Interviewer: The target is a bacterial hemerythrin-like domain-containing protein, and the binder is a 67-residue minibinder.
Target sequence: MENKKEFDIISLIQNEHSTYLEKHDILKKIIFDLLDKDNPWEDVKEFLSFFNNVLLKHFEDETAVIKLLLDNKDMTNEEADIVNTVIQEHKTIVKCINKLNETGKIYTPLLREIKEDFIAEAHDLIDIITKHANTEDAKFFPLARKLLSKVELDEIRKTIEERRNS
Starting binder sequence: SKEELEALQEEIRPLAIIAEAIHRRMKELAESGSDPELYRELKAIFDVLQERLNRLAAEYRRMRAQN

A model of the two together, with the target as the first chain:
């Protein structure tokens, strides 16, 4: 018999923030070092891979929570504003990732201004994600725990597990 | 437009690859001193490629700022 009282899918999603935050200083150091590297192309690729392959999948998990809140819950204006803030922050972050990917396609040591653009865009992205994670920890995840039933939390868990196993 | 930005990227990236390869060879020749004539020929090509790259990058940055 599984002990469902010990399982909390919101805590699992929130723990992904801890993993990201541990990488935050490493990512900043990679960016700092890029200006001085003669052959930076693999480092640029590895840096972009984190955002494209890790962070966007994390957002898919949070989207499952957002959908249940929007489809099934009466929310106050304040509660809806929290959810709408997260949705808008996800859209902004995706735009920033796309911009960084596009600048990365033409990254070369030979183009000083493109190098500077990439570094500035990467710093902006890291700062925006940090602010976003703080908003979610302080406001969004407590709201999700308040409003979602145990059955709904189990539905989110199943959705996430199916996506991760496919 | 997005299509124009993509066309600029497709023009920039191959030129950057070629210019980087030439630049690396120039650095090797300069360090060794072994073939000054080849160095001068490569530098002439590199300077043309670098100027072209600079113009394309400026156009890319200008067009992206408008979008």
């Amino acid at each position: 018999m599984e002990n469902k009282k010990e399982f909390d899918i919101i805590s699992l999603i929130q723990n992904e923030h801890s993993t990201y935050l541990e990488k935050h200083d490493i990512l900043k150091k990679i960016i700092f070092d890029l200006l001085d590297k003669d052959n930076p192309w693999e480092d640029v690729k590895e840096f972009l891979s984190f955002f494209n392959n890790v962070l966007l999948k994390h957002f898919e998990d949070e989207t499952a929570v957002i959908k249940l809140l929007l489809d099934n819950k009466d929310m106050t204006n304040e509660e809806a504003d929290i959810v709408n803030t997260v949705i808008q922050e996800h859209k902004t972050i995706v735009k920033c990732i796309n911009k960084l990917n596009e600048t990365g396609k033409i990254y070369t040591p030979l183009l000083r201004e493109i190098k500077e653009d990439f570094i500035a865009e990467a710093h902006d992205l890291i700062d925006i994600i940090t602010k976003h994670a703080n908003t979610e920890d302080a406001k969004f995840f407590p709201l999700a725990r308040k409003l979602l039933s145990k059955v709904e939390l189990d539905e989110i868990r199943k959705t996430i597990e199916e996506r991760r196993n496919s | 437009s997005k299509e124009e930005l993509e066309a600029l990227q497709e023009e920039i990236r191959p030129l950057a690859i070629i210019a980087e390869a030439i630049h690396r060879r120039m650095k090797e020749l300069a360090e060794s001193g072994s073939d000054p004539e080849l160095y001068r020929e490569l530098k002439a090509i590199f300077d043309v490629l670098q100027e072209r790259l600079n113009r394309l990058a400026a156009e890319y940055r200008r067009m992206r700022a408008q979008n």
Every structure and every binding outcome discussed here comes from computation; none has been measured. The first variant carries L53S/R61N, both in the binder's helix 2. How does it fare?

Designer: It ranks far worse than the starting design, which remains the incumbent. In the start, Arg61 packs on the target's Glu113 and Ile114 and forms salt bridges with Glu113 and Asp117, while Leu53 only grazes Leu110 and Leu111. With both replacements in place, the model finds no placement it trusts, so the new contacts can't be read. Asparagine has no charge to offer the two acids, which probably hurts, but the pair can't be separated.

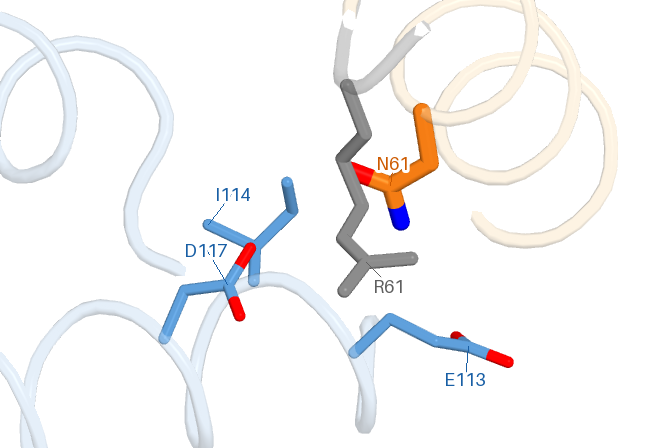
R61N on the binder, with the old side chain in gray, the new one in orange and the target's Glu113, Ile114 and Asp117 in blue. Each close-up shows one of several predicted models, with close polar atoms joined by dashes; the text goes by what most predictions agree on, which may be fewer bonds.

Interviewer: Next is A16I/R61E on the starting design. One replacement enlarges a small side chain in helix 1; the other reverses the charge at position 61.

Designer: Computed binding goes down by a large margin, and neither replacement is kept. Ala16 packs on the target's Thr108 in the incumbent, and Arg61 holds its salt bridges to Glu113 and Asp117. The variant has no dependable predicted pose. A glutamate at 61 would bring negative charge toward two target acids, so repulsion is a likely contributor. The bulkier isoleucine may matter too, and nothing here tells the two apart.

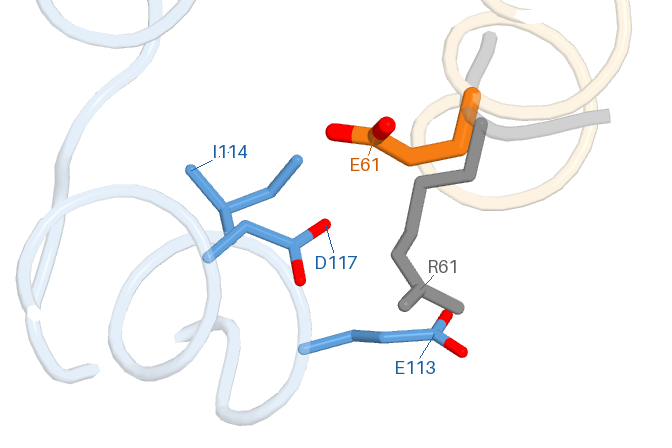
R61E on the binder, shown with the target's Glu113, Ile114 and Asp117.

Interviewer: Then R13E/L53M, again on the starting design: a charge reversal in helix 1 and a swap of one hydrophobic side chain for another in helix 2.

Designer: This variant ranks worse, though not by the wide margin of the two before it, and the incumbent stands. Arg13 begins with a hydrogen bond to the backbone of the target's Tyr107. Glu13 loses that and makes only slight contact with Lys105. Met53, meanwhile, packs on Leu110, where Leu53 had little contact. The gain at 53 doesn't make up the difference, which suggests that losing the arginine's hydrogen bond is the costlier change.

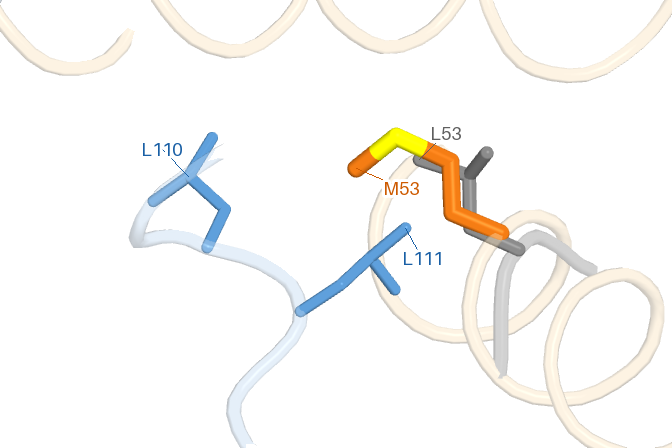
L53M on the binder, shown with the target's Leu110 and Leu111.

Interviewer: What about A16E/R64S? That puts an acid at position 16 in helix 1 and a short polar side chain at 64 in helix 2.

Designer: It is computed to be strongly unfavorable, so the starting design is still the one to beat. Arg64 contributes a hydrogen bond to the target's Thr103 and salt bridges to Asp117 and Glu121; Ala16 sits against Thr108. Once both are replaced, the prediction no longer commits to a binding arrangement. Serine can't supply the positive charge that those acids pair with, a plausible part of the loss. The share due to Glu16 is unknown.

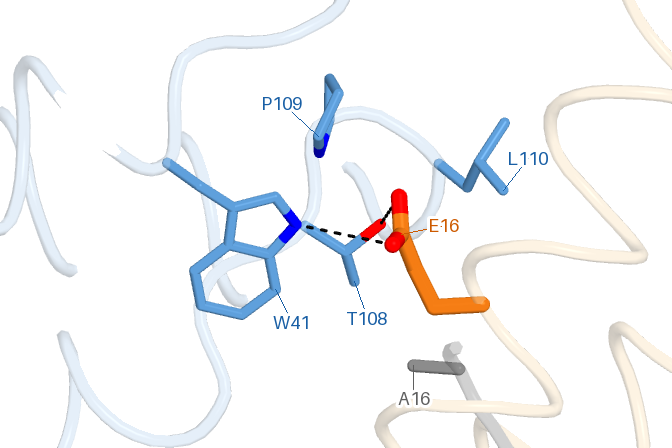
A16E on the binder, shown with the target's Trp41, Thr108, Pro109 and Leu110.

Interviewer: The next variant is E20D/A57P. Position 20 in helix 1 keeps its acid but shortens it, and position 57 in helix 2 receives a proline.

Designer: It ranks far lower than the incumbent, and both replacements are dropped. Glu20 packs on the target's Trp41 and Leu110 and hydrogen-bonds to Thr108, while Ala57 packs on Leu111 and Ile114. None of this can be traced in the variant, whose modelled pose is unreliable. Proline tends to disrupt a helix, so A57P is the natural suspect, but that is an inference, since E20D comes with it.

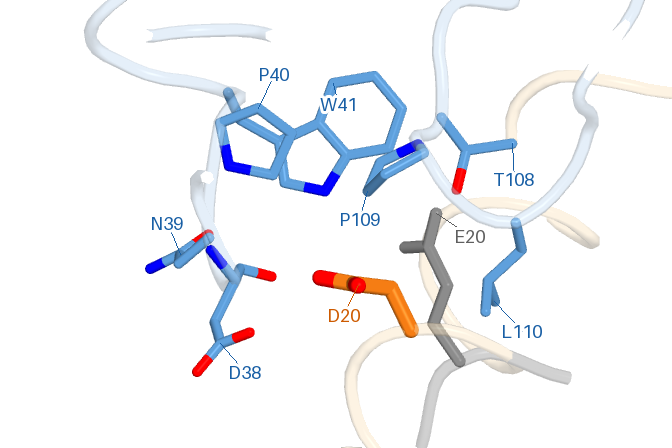
E20D on the binder, shown with the target's Asp38, Asn39, Pro40, Trp41, Thr108, Pro109 and Leu110.

Interviewer: Now E20R/L53A, still on the starting design. Position 20 changes from acid to base, and position 53 is cut back to alanine.

Designer: Predicted binding drops sharply, and the incumbent is unchanged. Glu20 is the residue with more to lose, given its packing on Trp41 and Leu110 and its hydrogen bond to the target's Thr108; Leu53 has only marginal contact with Leu110 and Leu111. The model can't place this variant with confidence. Arginine is longer than glutamate and opposite in charge, so it may not fit the same surroundings, though the smaller side chain at 53 could also contribute.

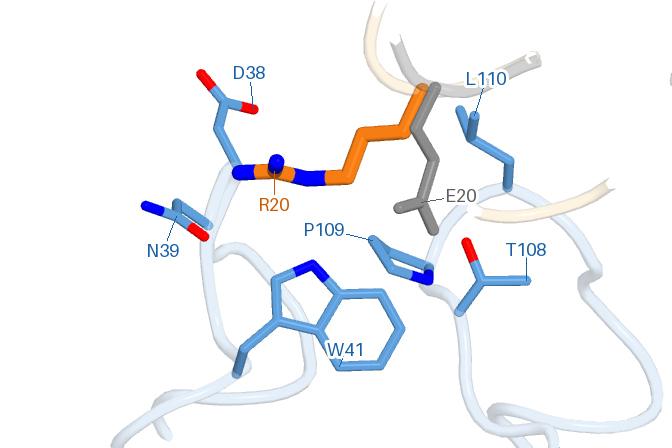
E20R on the binder, shown with the target's Asp38, Asn39, Trp41, Thr108, Pro109 and Leu110.

Interviewer: Q9Y/A57L comes next, with a larger side chain on each helix.

Designer: This one also ranks far worse, and neither change is carried on. Gln9, in helix 1, hydrogen-bonds to both the backbone and the side chain of the target's Glu102 and packs on Ile106. Ala57, in helix 2, rests on Leu111 and Ile114. The predicted complex with Tyr9 and Leu57 is too uncertain to interpret. Both newcomers are bulkier, so crowding is a reasonable guess, without saying which position suffers more.

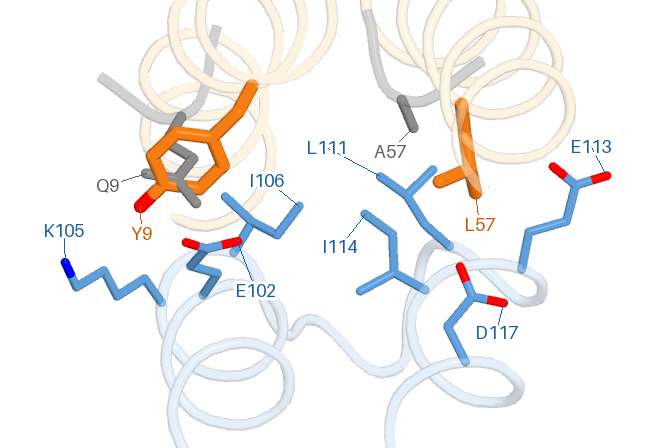
A57L and Q9Y on the binder, shown with the target's Glu102, Lys105, Ile106, Leu111, Glu113, Ile114 and Asp117.

Interviewer: E20D returns with a new partner in E20D/R61H. Does the picture change?

Designer: The ranking is again far worse, and the starting design stays in front, but this time the pose can be read. Asp20 keeps everything Glu20 has: packing on Trp41 and Leu110, and the hydrogen bond to Thr108. At 61, histidine retains only a hydrogen bond to the target's Asp117, losing the packing on Glu113 and Ile114 and both salt bridges. The visible damage is therefore at 61, perhaps because histidine is shorter and less reliably charged than arginine.

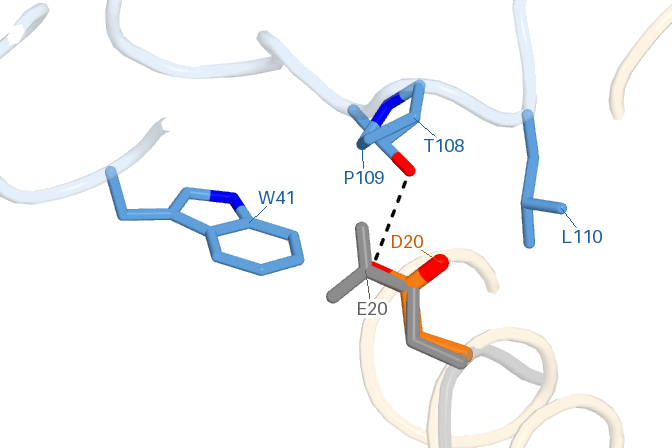
E20D on the binder, shown with the target's Trp41, Thr108, Pro109 and Leu110.

Interviewer: Position 61 comes up once more in A57M/R61N, alongside a longer hydrophobic side chain at 57. Both sit in helix 2.

Designer: Computed binding goes down heavily, so the incumbent keeps both original residues. Ala57 packs on the target's Leu111 and Ile114, next to the region where Arg61 meets Glu113, Ile114 and Asp117. The variant yields no trustworthy arrangement. As before, asparagine lacks the charge to pair with the acids. R61N has now done badly with two different partners, which strengthens the case against it without isolating it.

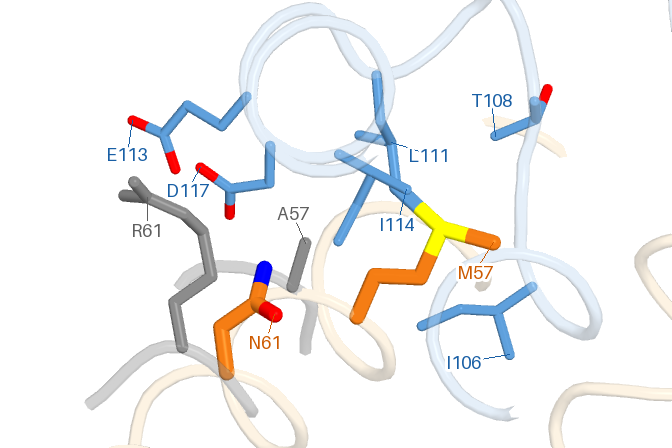
A57M and R61N on the binder, shown with the target's Ile106, Thr108, Leu111, Glu113, Ile114 and Asp117.

Interviewer: And if both helix 2 arginines go at once, as in R61Y/R64I?

Designer: The variant is computed to be highly unfavorable, and the incumbent holds. Between them, Arg61 and Arg64 form salt bridges with the target's Glu113, Asp117 and Glu121, and Arg64 adds a hydrogen bond to Thr103. The replaced pair gives no clear predicted pose. Tyrosine and isoleucine bring size but no positive charge, so an acidic patch probably goes unanswered. How the loss divides between the two positions stays open.

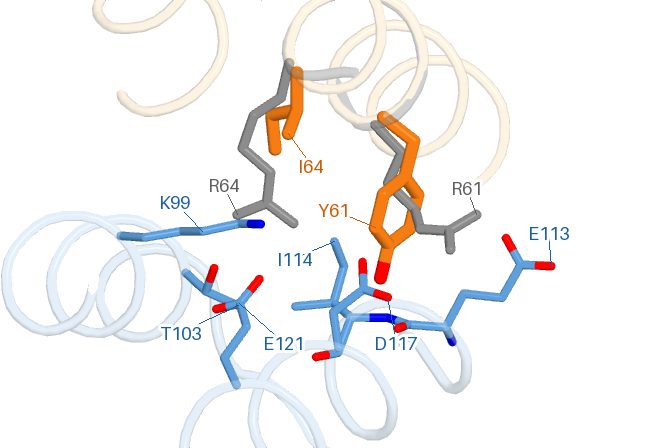
R61Y and R64I on the binder, with the variant laid onto the earlier design's pose, shown with the target's Lys99, Thr103, Glu113, Ile114, Asp117 and Glu121.

Interviewer: A16T/Q50D is a smaller step: threonine at 16 in helix 1, and aspartate at 50 in helix 2.

Designer: It ranks worse, a plain loss rather than a severe one, and the starting design remains the incumbent. Thr16 still packs on the target's Thr108, as Ala16 does. Gln50, however, has a hydrogen bond to the backbone of Leu110, and Asp50 is left with little more than a touch there. The lost hydrogen bond is the likelier cause, as aspartate is shorter and charged where glutamine is neutral.

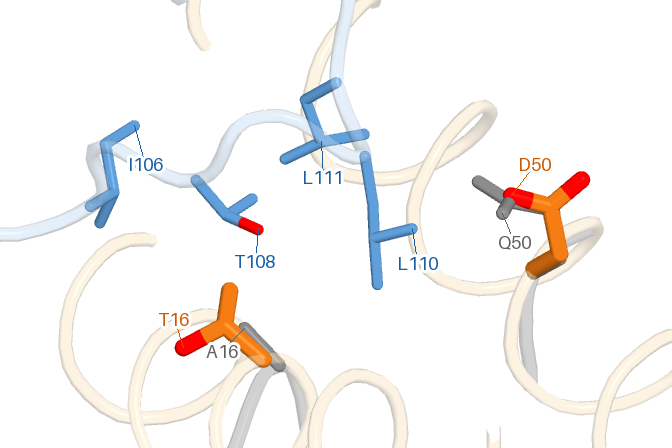
A16T and Q50D on the binder, shown with the target's Ile106, Thr108, Leu110 and Leu111.

Interviewer: Next, A21P/Y60F. A proline enters helix 1, and a tyrosine in helix 2 loses its hydroxyl.

Designer: This variant ranks better and becomes the incumbent, so both replacements carry forward. Residue 21 has no steady contact with the target before or after. Tyr60 packs on the target's Ile106; Phe60 does the same and also packs on Glu102, while Arg64 gains a salt bridge with Glu102. A more hydrophobic ring plausibly suits Ile106. Still, A21P may contribute in ways the contacts don't show, so the gain belongs to the pair.

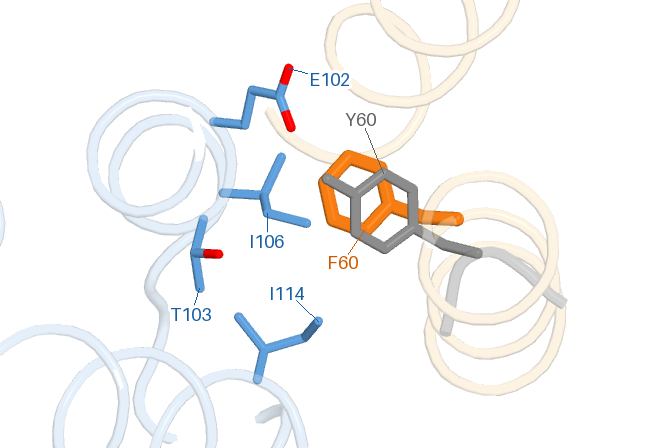
Y60F on the binder, shown with the target's Glu102, Thr103, Ile106 and Ile114.

Interviewer: On that new incumbent comes E4A/I17D, with both replacements in helix 1.

Designer: Computed binding goes up again, and this variant takes over as the incumbent, now carrying E4A, I17D, A21P and Y60F. Neither edited position has a steady target contact, before or after. The changes appear elsewhere: Arg13 hydrogen-bonds to the backbone of the target's Tyr107, and Arg24 hydrogen-bonds to the backbone of Asp38 and packs on Asn39. Why these replacements would bring that about isn't explained by the contacts.

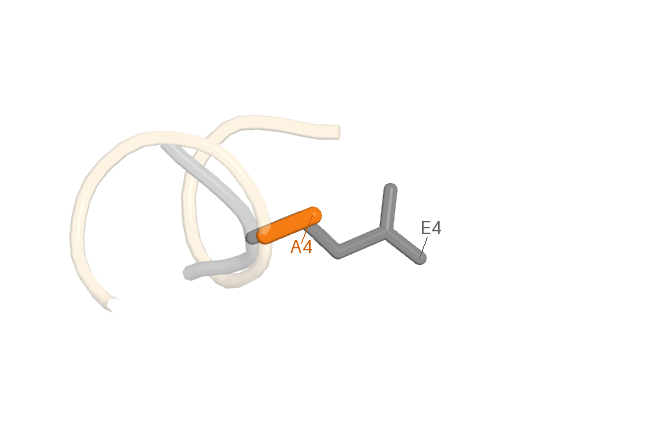
E4A on the binder, with no target residue close enough to be drawn.

Interviewer: I12L/R64I now tests one hydrophobic swap in helix 1 and removes the arginine at 64 in helix 2.

Designer: It ranks worse, and the incumbent keeps Ile12 and Arg64. Leu12 holds the packing on the target's Ile106 and adds Leu111. Arg64 by now has salt bridges to Glu102 and Glu121, hydrogen bonds to Thr103 and the Lys99 backbone, and packing on Lys99; Ile64 keeps only that packing. Arg24 also loses its contacts with Asp38 and Asn39. The uncharged side chain at 64 looks like the main cost, though the variant mixes two changes.

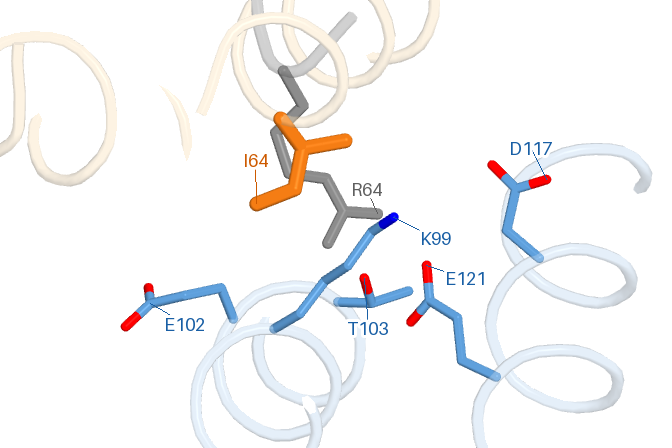
R64I on the binder, shown with the target's Lys99, Glu102, Thr103, Asp117 and Glu121.

Interviewer: How about L5F/R24A, both in helix 1?

Designer: The variant ranks lower, a clear step down, and is set aside. Phe5 packs on the target's Glu102, which Leu5 scarcely reaches. Ala24 has no steady contact at all, where Arg24 hydrogen-bonds to the backbone of Asp38 and packs on Asn39. Since the contact gained at 5 doesn't rescue the ranking, the loss at 24 probably dominates: alanine is too short and nonpolar to replace the arginine.

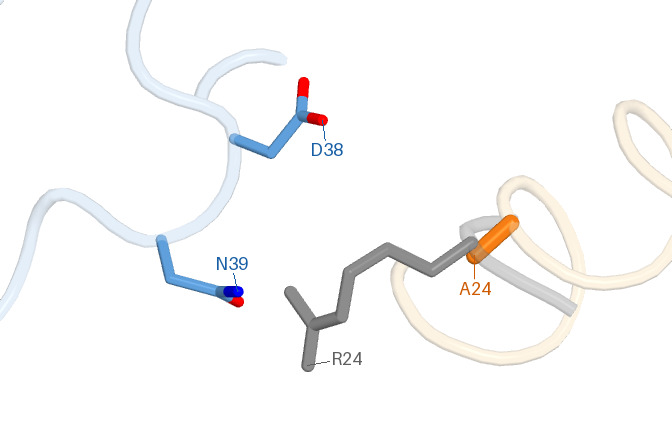
R24A on the binder, shown with the target's Asp38 and Asn39.

Interviewer: E10D/E20D shortens two acids in helix 1 of the incumbent.

Designer: It ranks about level with the incumbent, which is therefore kept. Asp10 forms a salt bridge with the target's Lys105, where Glu10 has no steady contact. Asp20 keeps the hydrogen bond to Thr108 but loses Glu20's packing on Pro109 and Leu110, as expected of a shorter side chain. Arg24 also packs on Asp38. Gains and losses may roughly cancel.

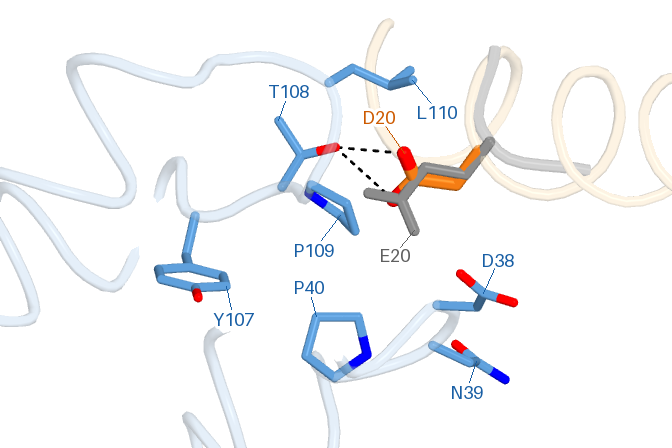
E20D on the binder, shown with the target's Asp38, Asn39, Pro40, Tyr107, Thr108, Pro109 and Leu110.

Interviewer: And K27R/L49Y, with one replacement in each helix?

Designer: The ranking is essentially unchanged, so the incumbent stays as it is. Arg27 preserves the salt bridge that Lys27 makes with the target's Asp38, as a like-for-like charge should. Position 49 has no steady target contact with either leucine or tyrosine.

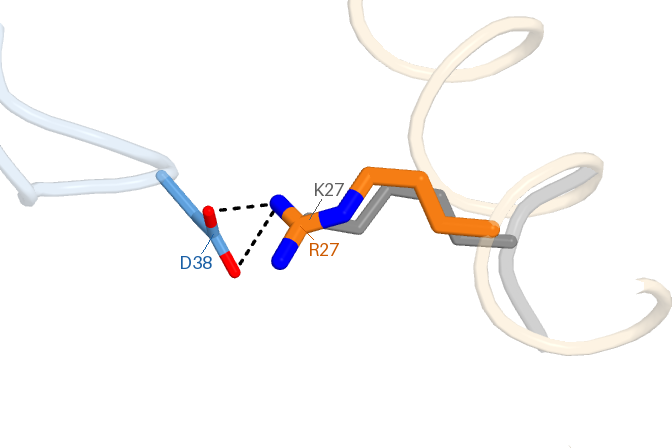
K27R on the binder, shown with the target's Asp38.

Interviewer: Which design stands as the overall best?

Designer: The one carrying E4A, I17D, A21P and Y60F, which ranks better than the start and has a confidently predicted interface.
Final binder sequence: SKEALEALQEEIRPLADIAEPIHRRMKELAESGSDPELYRELKAIFDVLQERLNRLAAEFRRMRAQN

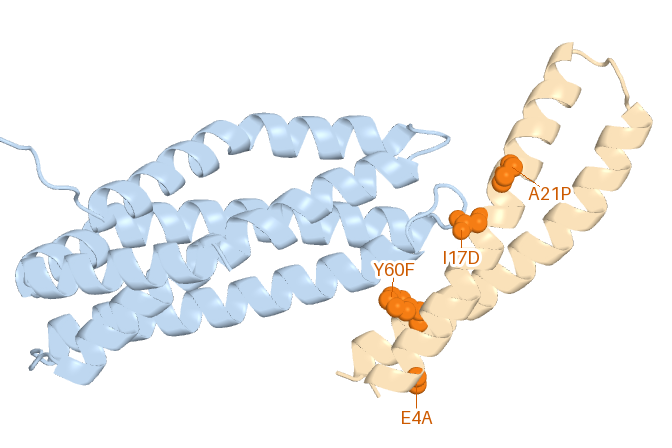
The whole final complex, with the target in pale blue, the binder in pale orange and the side chains that differ from the start as orange spheres.

Interviewer: What, then, does this target want from a binder?

Designer: Above all, the predictions favor positive charge at the end of helix 2. Arg61 faces the target's Glu113 and Asp117, and Arg64 faces Glu102 and Glu121. Asparagine, glutamate, tyrosine and histidine at 61, and serine and isoleucine at 64, all appear in variants that rank worse, although always with a second replacement.

In helix 1, the predictions favor arginine at 13 and 24, reaching the backbones of Tyr107 and Asp38, and a positive charge at 27 for Asp38, where lysine and arginine look equivalent. Position 20 favors an acid that can hydrogen-bond to Thr108; aspartate seems tolerable, while arginine appears only in a failed pair. Gln9 and Gln50 are best left as glutamines that hydrogen-bond to the target, at Glu102 and the Leu110 backbone.

Hydrophobic contact matters too. Phe60 suits Ile106, and Ile12 packs there as well. Positions 16 and 57 seem to want small side chains: every larger one tried ranks worse, though never alone, and threonine at 16 does keep its contact. Avoid proline at 57, and avoid counting a new contact as progress when it costs an arginine its partners. Finally, positions 4, 17 and 21 show that residues without target contacts can accompany a better ranking, for reasons the contacts leave open.